Researcher: The design is a 63-residue minibinder against TolB.

Target sequence: MATTAFVTGHSYATNSFSTETTVTSPDGRDFGNLENFTMMVDGRELTAIDRNVWGVTFARDGDFYATVASGGKTWLMSGDFTDKRLDSITENAECPSISPDGRRVAYKKRKAGAGAVHWDIAVLDLSSKKETLLPLEKGLDDQVEWLDDETLLFGLPREDAVGDSDVYSIDIHTDSQPQLFIEHAWSPSVER

Starting design: LTVRREPSGRLVIIPDGDEEVRELPDGSFEVVLPGPDRKRIRLQLSPAALRAPNASFRIRLRR

Predicted structure:
């Protein structure tokens, strides 16, 4: 089973510390700190000292996707362990999760520009490169995780109870409305 | 799922149906869904559920 490095301090709540994301291959090989990978954003190398990497999700081919942040911006990145390289896919994206069949990546997506942060869900088809936006009435503070190839899980805070949340599901194809999955919970993770 | 606080202050997680539930050392819990795939889902209890001093919370798993 592939071992996923965990980013301490939860990037959602803490943005003043450097992150260290380490990755171990399925055979236990350590690929080291992802912040030492070459990072390319729109064809230019990102060398800013404030760059951070988190939110790793492994692809079926043994490579990965992750979030890179710098200068108040975030990108969905495609990662290559062989070349120790990250290449940007799209801006204003965080915390990717690859589908079980390896065909799609789901992530948090926000509109460009200044203003209040409102995270929706986006799904990228990896073969067509088409991004589909699944807008949420309430912005997302949690991560998005695949239950199966067509269903995503995520937490939403309760309007009527401070500090409470529930996990919802959404079908990426036919039902754009979230459905209650489990009450009084958040941060779903599905074992593959 | 049903979450109950015992008099000791310990939380106990009780499945309501065919799911299996286990509390993990970090305070999260794992639910194994019934069915042929037996999907395993790791979840965190909400802060409100964790702080309830003497109340039972009912966690309803919807499919």
């Amino acid at each position: 089973m592939a071992t996923t490095a965990f980013v301490t301090g939860h990037s959602y709540a803490t943005n003043s510390f450097s992150t260290e994301t380490t990755v171990t291959s399925p055979d236990g090989r350590d690929f080291g700190n992802l912040e030492n990978f070459t990072m390319m954003v729109d064809g230019r190398e990102l060398t800013a000292i404030d760059r951070n990497v988190w939110g790793v999700t492994f692809a079926r081919d043994g490579d990965f996707y992750a979030t890179v942040a710098s200068g108040g911006k975030t990108w969905l990145m495609s990662g290559d362990f062989t070349d120790k390289r990250l290449d940007s896919i799209t801006e204003n994206a965080e915390c990717p999760s690859i589908s079980p069949d390896g065909r799609r990546v789901a992530y948090k997506k926000r509109k460009a520009g200044a203003g209040a942060v409102h995270w929706d869900i986006a799904v990228l088809d990896l073969s067509s490169k088409k991004e589909t936006l699944l807008p949420l009435e309430k912005g997302l503070d949690d991560q998005v995780e695949w239950l199966d190839d067509e269903t995503l899980l995520f937490g939403l805070p309760r309007e009527d109870a401070v500090g409470d949340s529930d996990v919802y599901s959404i079908d990426i194809h036919t039902d754009s409305q979230p459905q209650l999955f489990i009450e009084h919970a958040w941060s779903p993770s599905v074992e593959r | 799922l049903t979450v109950r606080r015992e008099p000791s202050g310990r939380l106990v997680i009780i499945p309501d149906g065919d799911e299996e539930v286990r509390e993990l050392p970090d305070g999260s819990f794992e639910v194994v869904l019934p069915g042929p795939d037996r999907k395993r889902i790791r979840l965190q209890l909400s802060p409100a559920a964790l702080r309830a001093p003497n109340a039972s919370f009912r966690i309803r798993l919807r499919r």

How does it sit?

Modeller: Binder residues R40, R42 and Q44 form backbone hydrogen bonds with target E191, S189 and W186, while the intervening I41 and L43 rest on a hydrophobic patch. The binder's tail follows target residues 180 to 183. All structures and binding changes here are computed predictions, not measurements. Positions up to 63 refer to the binder, and higher numbers to the target.

Researcher: Characterise the outcome of I to V at position 59 with L to Y at position 61.

Modeller: Predicted binding is impaired. I59 and L61 lay against target I182 and its neighbours, and the variant has no reliable pose. Shrinking one and enlarging the other may spoil that fit.

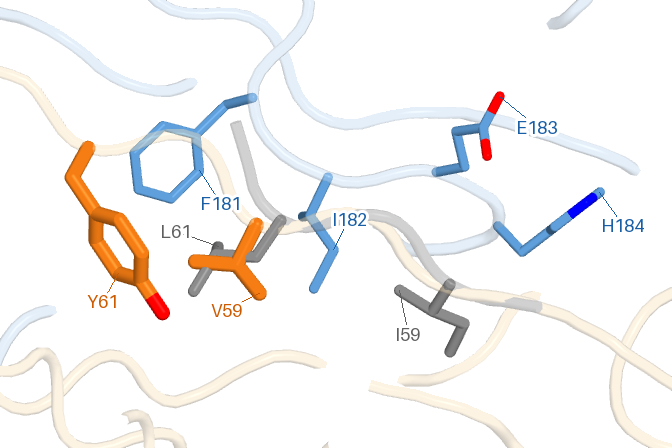
I59V and L61Y overlaid on the earlier pose near target F181 to H184, with old side chains gray, new ones orange and target residues blue. Dashes in these pictures mark polar contacts in a single prediction; only those that persist from model to model count as bonds in the text.

Researcher: Does L to A at position 45 with I to Q at position 59 strengthen binding?

Modeller: No, modelled binding weakens, and placement is uncertain. L45 only grazed the target, while I59 met I182 and E183. Both mutations remove hydrophobic bulk, so either could be responsible.

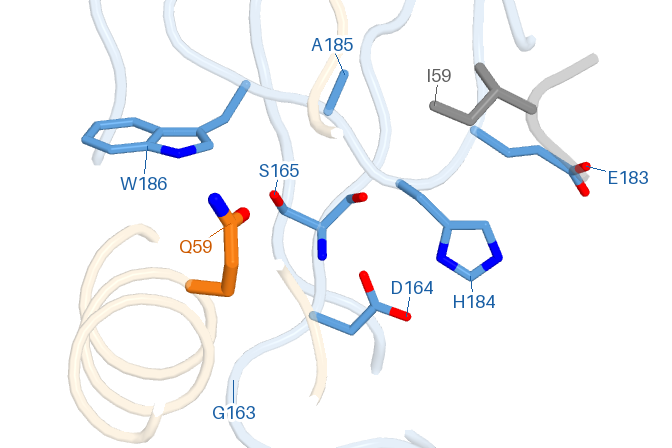
I59Q overlaid on the earlier pose near target E183 and H184.

Researcher: R to D at position 40 with R to F at position 42 would impair recognition. True or false?

Modeller: True, predicted recognition suffers badly, with no dependable pose. R40 formed a salt bridge with target E191, which aspartate might repel, though F42 could also contribute.

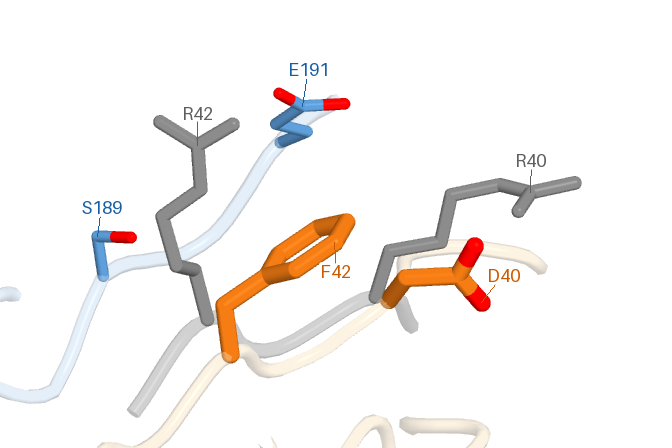
R40D and R42F beside target S189 and E191.

Researcher: Evaluate R to F at position 40 with A to H at position 49.

Modeller: It is expected to underperform the starting design. Phenylalanine cannot pair with target E191's charge, and histidine adds bulk where A49 skimmed H184. The new contacts are unresolved.

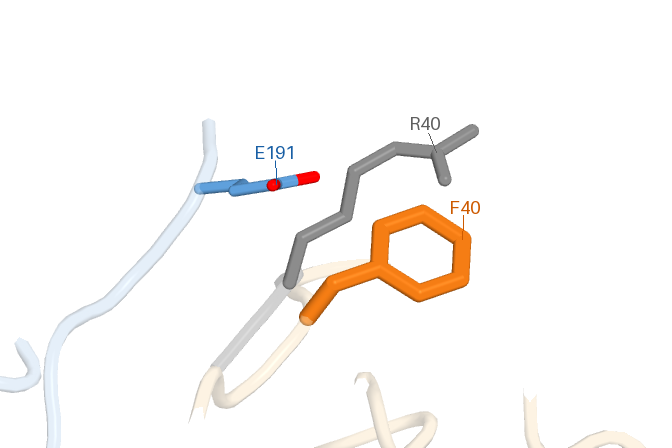
R40F beside target E191.

Researcher: Is binding preserved, improved or reduced by L to A at position 43 with Q to M at position 44?

Modeller: Improved in the prediction, making this the current lead. A43 gives up leucine's packing on target I182, A185 and P188, while M44 keeps the backbone bond and packing with W186. Binder F29 now reaches A185, and R60 gains a salt bridge to E183. Methionine may suit the tryptophan ring, but neither mutation is isolated.

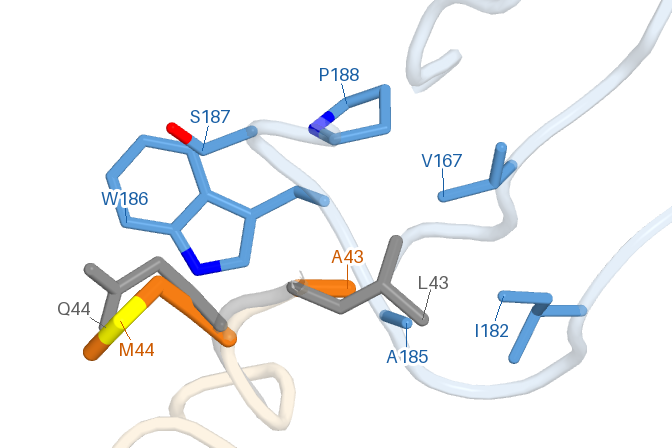
L43A and Q44M near target I182, A185, W186 and P188.

Researcher: Might A to S at position 43 with A to F at position 48 bind more poorly?

Modeller: Yes, much poorer binding is expected. Yet S43 adds a hydrogen bond to target W186's backbone, and F48 extends its packing to A161 and H184. These contacts don't explain the drop.

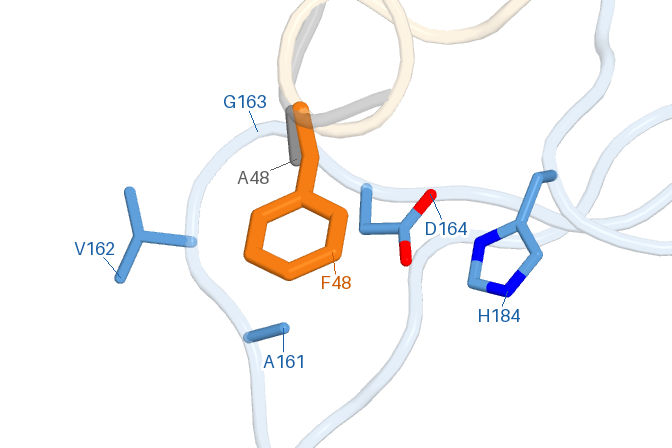
A48F near target A161, D164 and H184.

Researcher: What follows from A to I at position 43 with L to Q at position 45?

Modeller: Predicted binding is severely impaired, with no trustworthy pose. A43 made only light contact, and L45 bonded to target W186 through its backbone. Crowding at 43 or polarity at 45 might disturb this strand.

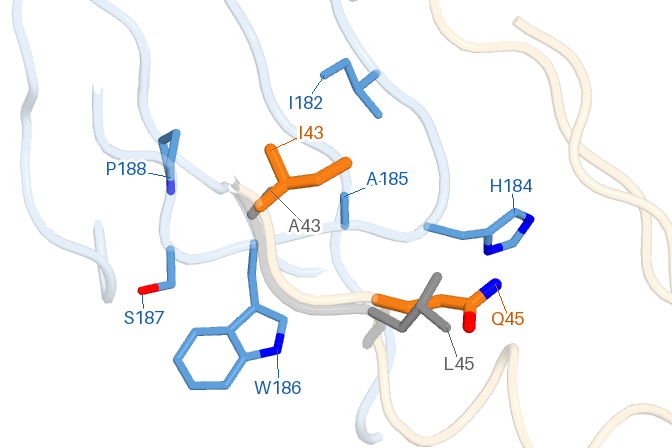
A43I and L45Q near target H184 to P188.

Researcher: Does I to E at position 41 with R to Y at position 62 bring stronger binding?

Modeller: No, computed binding weakens sharply, leaving the pose unresolved. I41 rested on target L147 and F181, where burying a charge is probably costly. R62's packing on L180 and F181 may suffer too.

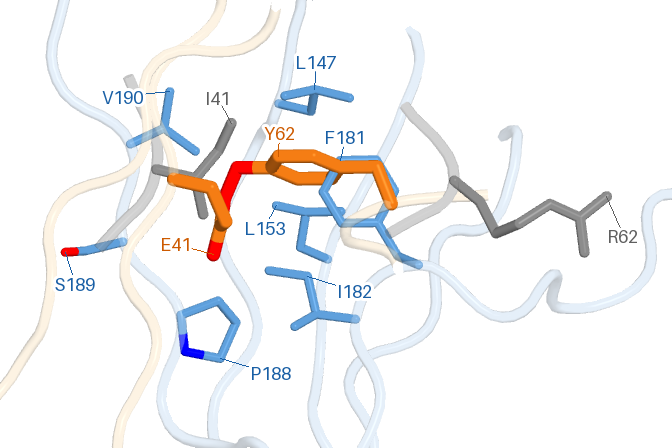
I41E and R62Y overlaid on the earlier pose near target L147 and F181.

Researcher: True or false: R to Y at position 40 with A to K at position 43 impairs recognition?

Modeller: True, greatly so in the prediction, and no firm pose emerges. Tyrosine removes the charge that paired with target E191, while lysine would bring one toward nonpolar A185 and P188.

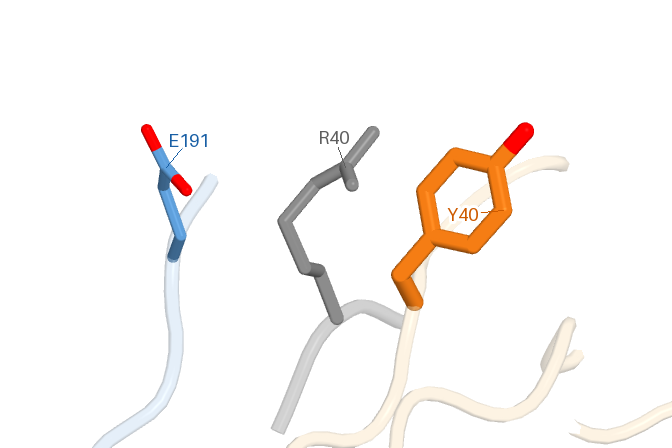
R40Y overlaid on the earlier pose beside target E191.

Researcher: How does M to R at position 44 with R to I at position 60 compare?

Modeller: It is expected to fall far below the current lead. M44 lay against target W186, and R60 paired with E183. Without a reliable pose, the cause stays open.

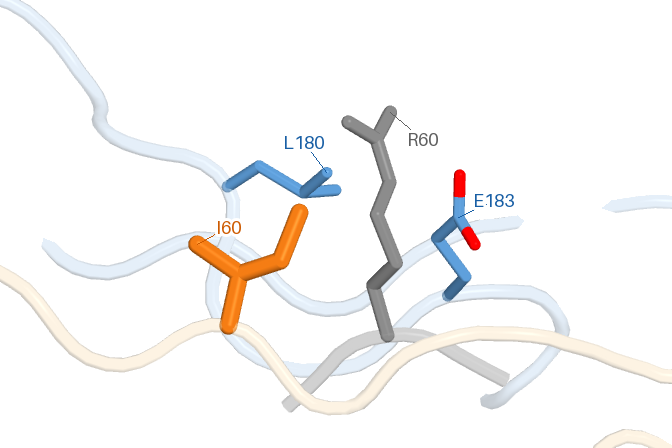
R60I overlaid on the earlier pose near target L180 and E183.

Researcher: Is binding kept, raised or lowered by L to Y at position 45 with R to K at position 63?

Modeller: Lowered, as modelled. Y45 packs against target H184 but loses the backbone bond to W186, and position 63 goes from marginal contact to nothing lasting. Binder I41 also leaves L147, suggesting a shifted strand.

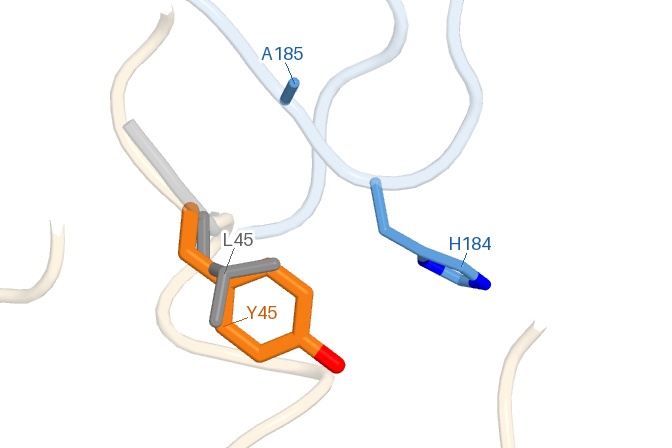
L45Y beside target H184 and A185.

Researcher: Could L to N at position 33 with R to K at position 60 bind less well?

Modeller: Yes, far weaker binding is expected. N33 loses a faint contact with target F181, and K60 leaves E183, merely brushing F181. Asparagine might also unsettle the binder's fold, but the effects cannot be separated.

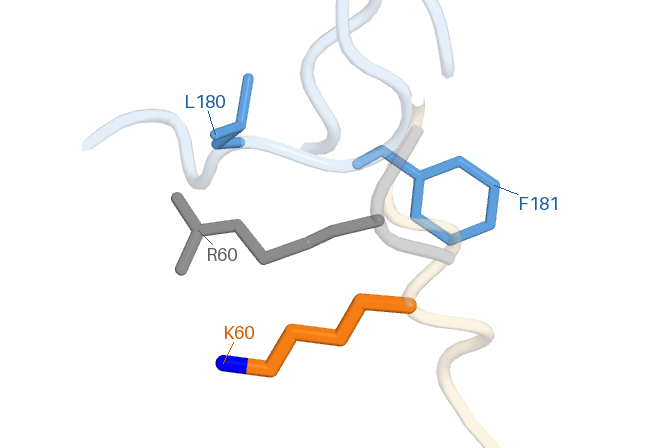
R60K near target L180 and F181, with the old binder overlaid on the new pose.

Researcher: Characterise R to L at position 42 with M to R at position 44.

Modeller: Predicted binding is heavily impaired, with no credible pose. These positions made backbone bonds to target S189 and W186. Both variants carrying R44 fare badly, which suggests charge is unwelcome there.

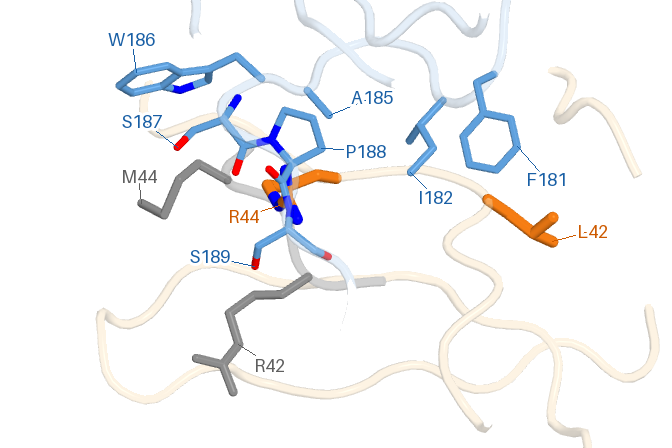
R42L and M44R overlaid on the earlier pose near target W186 and S189.

Researcher: Is binding stronger with L to A at position 45 and R to K at position 58?

Modeller: No, it is computed to be much weaker, and placement is unclear. L45's backbone bonded to target W186, while R58 hardly met the target. Every variant replacing L45 declines, so its side chain may support the binder's shape.

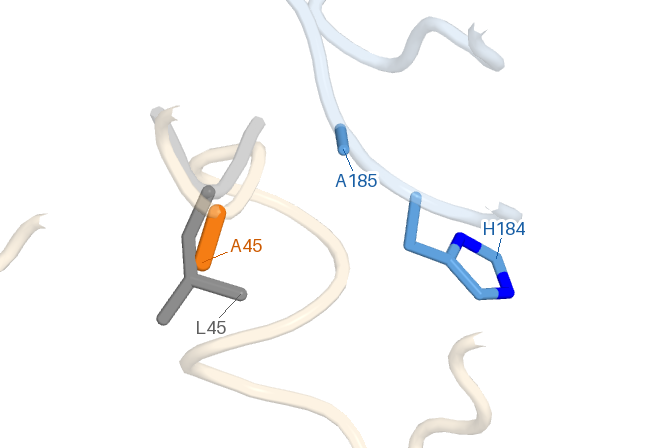
L45A beside target H184 and A185.

Researcher: A to V at position 43 with R to H at position 60 would impair recognition. True or false?

Modeller: False; predicted recognition improves greatly, and this becomes the current lead. V43 packs against target A185 and P188, which alanine only grazed, while H60 gives up the bonds to E183. Binder L33, P36 and K39 gain packing on I182, L147 and V190, respectively. Compact, strand-favoring valine plausibly fits well, although H60 may share the credit.

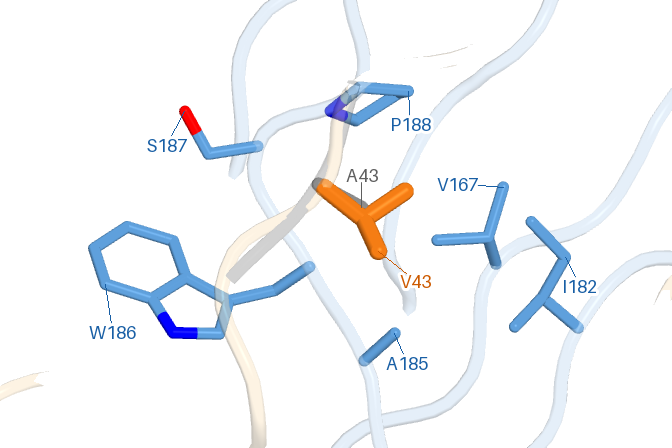
A43V near target I182, A185 and P188.

Researcher: Evaluate I to L at position 41 with S to T at position 46.

Modeller: It is expected to trail the current lead by a wide margin. L41 keeps target F181 but trades V190 for L153. T46 packs more broadly yet loses serine's hydrogen bond to G163's backbone. Exact shape may matter at either site.

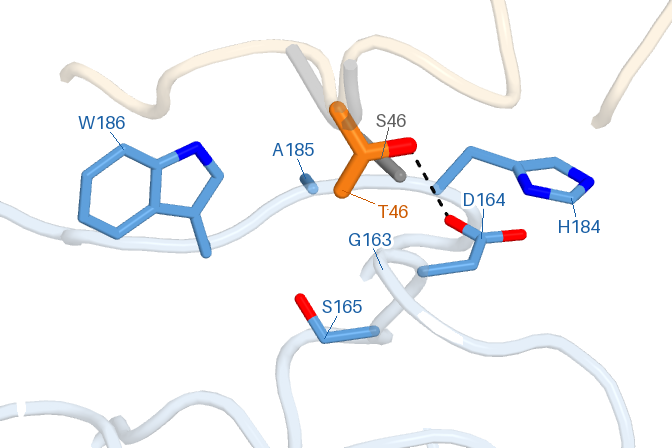
S46T near target G163, D164 and H184.

Researcher: Is binding preserved, improved or reduced by M to L at position 44 with F to Q at position 57?

Modeller: Reduced in the prediction. L44 retains methionine's contacts with target W186 and S187, whereas Q57 loses the ring's packing on H184, and binder L61 leaves F181 and I182. That points tentatively to position 57.

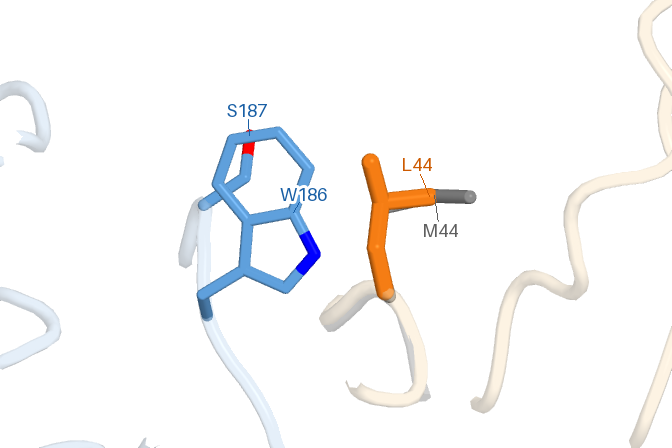
M44L beside target W186 and S187.

Researcher: Which design is best overall?

Modeller: The one carrying V43, M44 and H60, with a confidently modelled interface and much better predicted binding than the start.

Final design: LTVRREPSGRLVIIPDGDEEVRELPDGSFEVVLPGPDRKRIRVMLSPAALRAPNASFRIHLRR

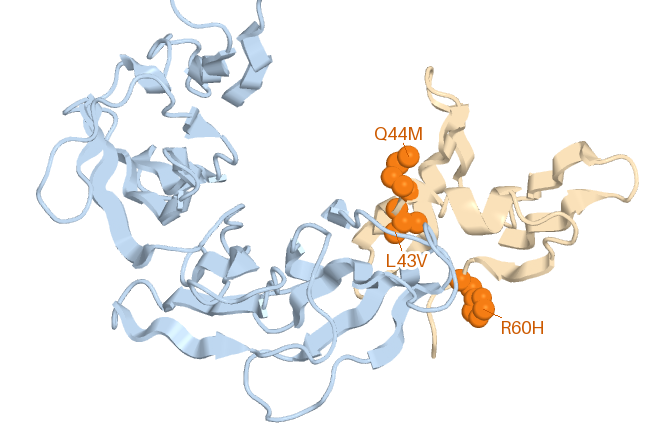
The final complex, with the target pale blue, the binder pale orange and side chains changed from the start as orange spheres.

Researcher: What does this target want from a binder?

Modeller: The predictions favor a strand whose backbone at positions 40, 42 and 44 pairs with target E191, S189 and W186. Its preferred side chains are isoleucine at 41 against F181 and V190, valine at 43 against A185 and P188, and methionine at 44 on W186, with arginine near E191.

Beyond that, they favor keeping L45, a small hydrogen-bonding serine at 46 by target G163 and D164, F57 and I59 on H184, and L61 on F181 and I182. The salt bridge from position 60 appears dispensable, since R62 pairs with E183 in the final design.

They disfavor charges at 41, 43 and 44, replacing R40, and polar substitutes at 33, 45, 57 and 59. Extra contacts alone do not assure better predicted binding. Because every variant pairs two mutations, each single-position preference remains an inference.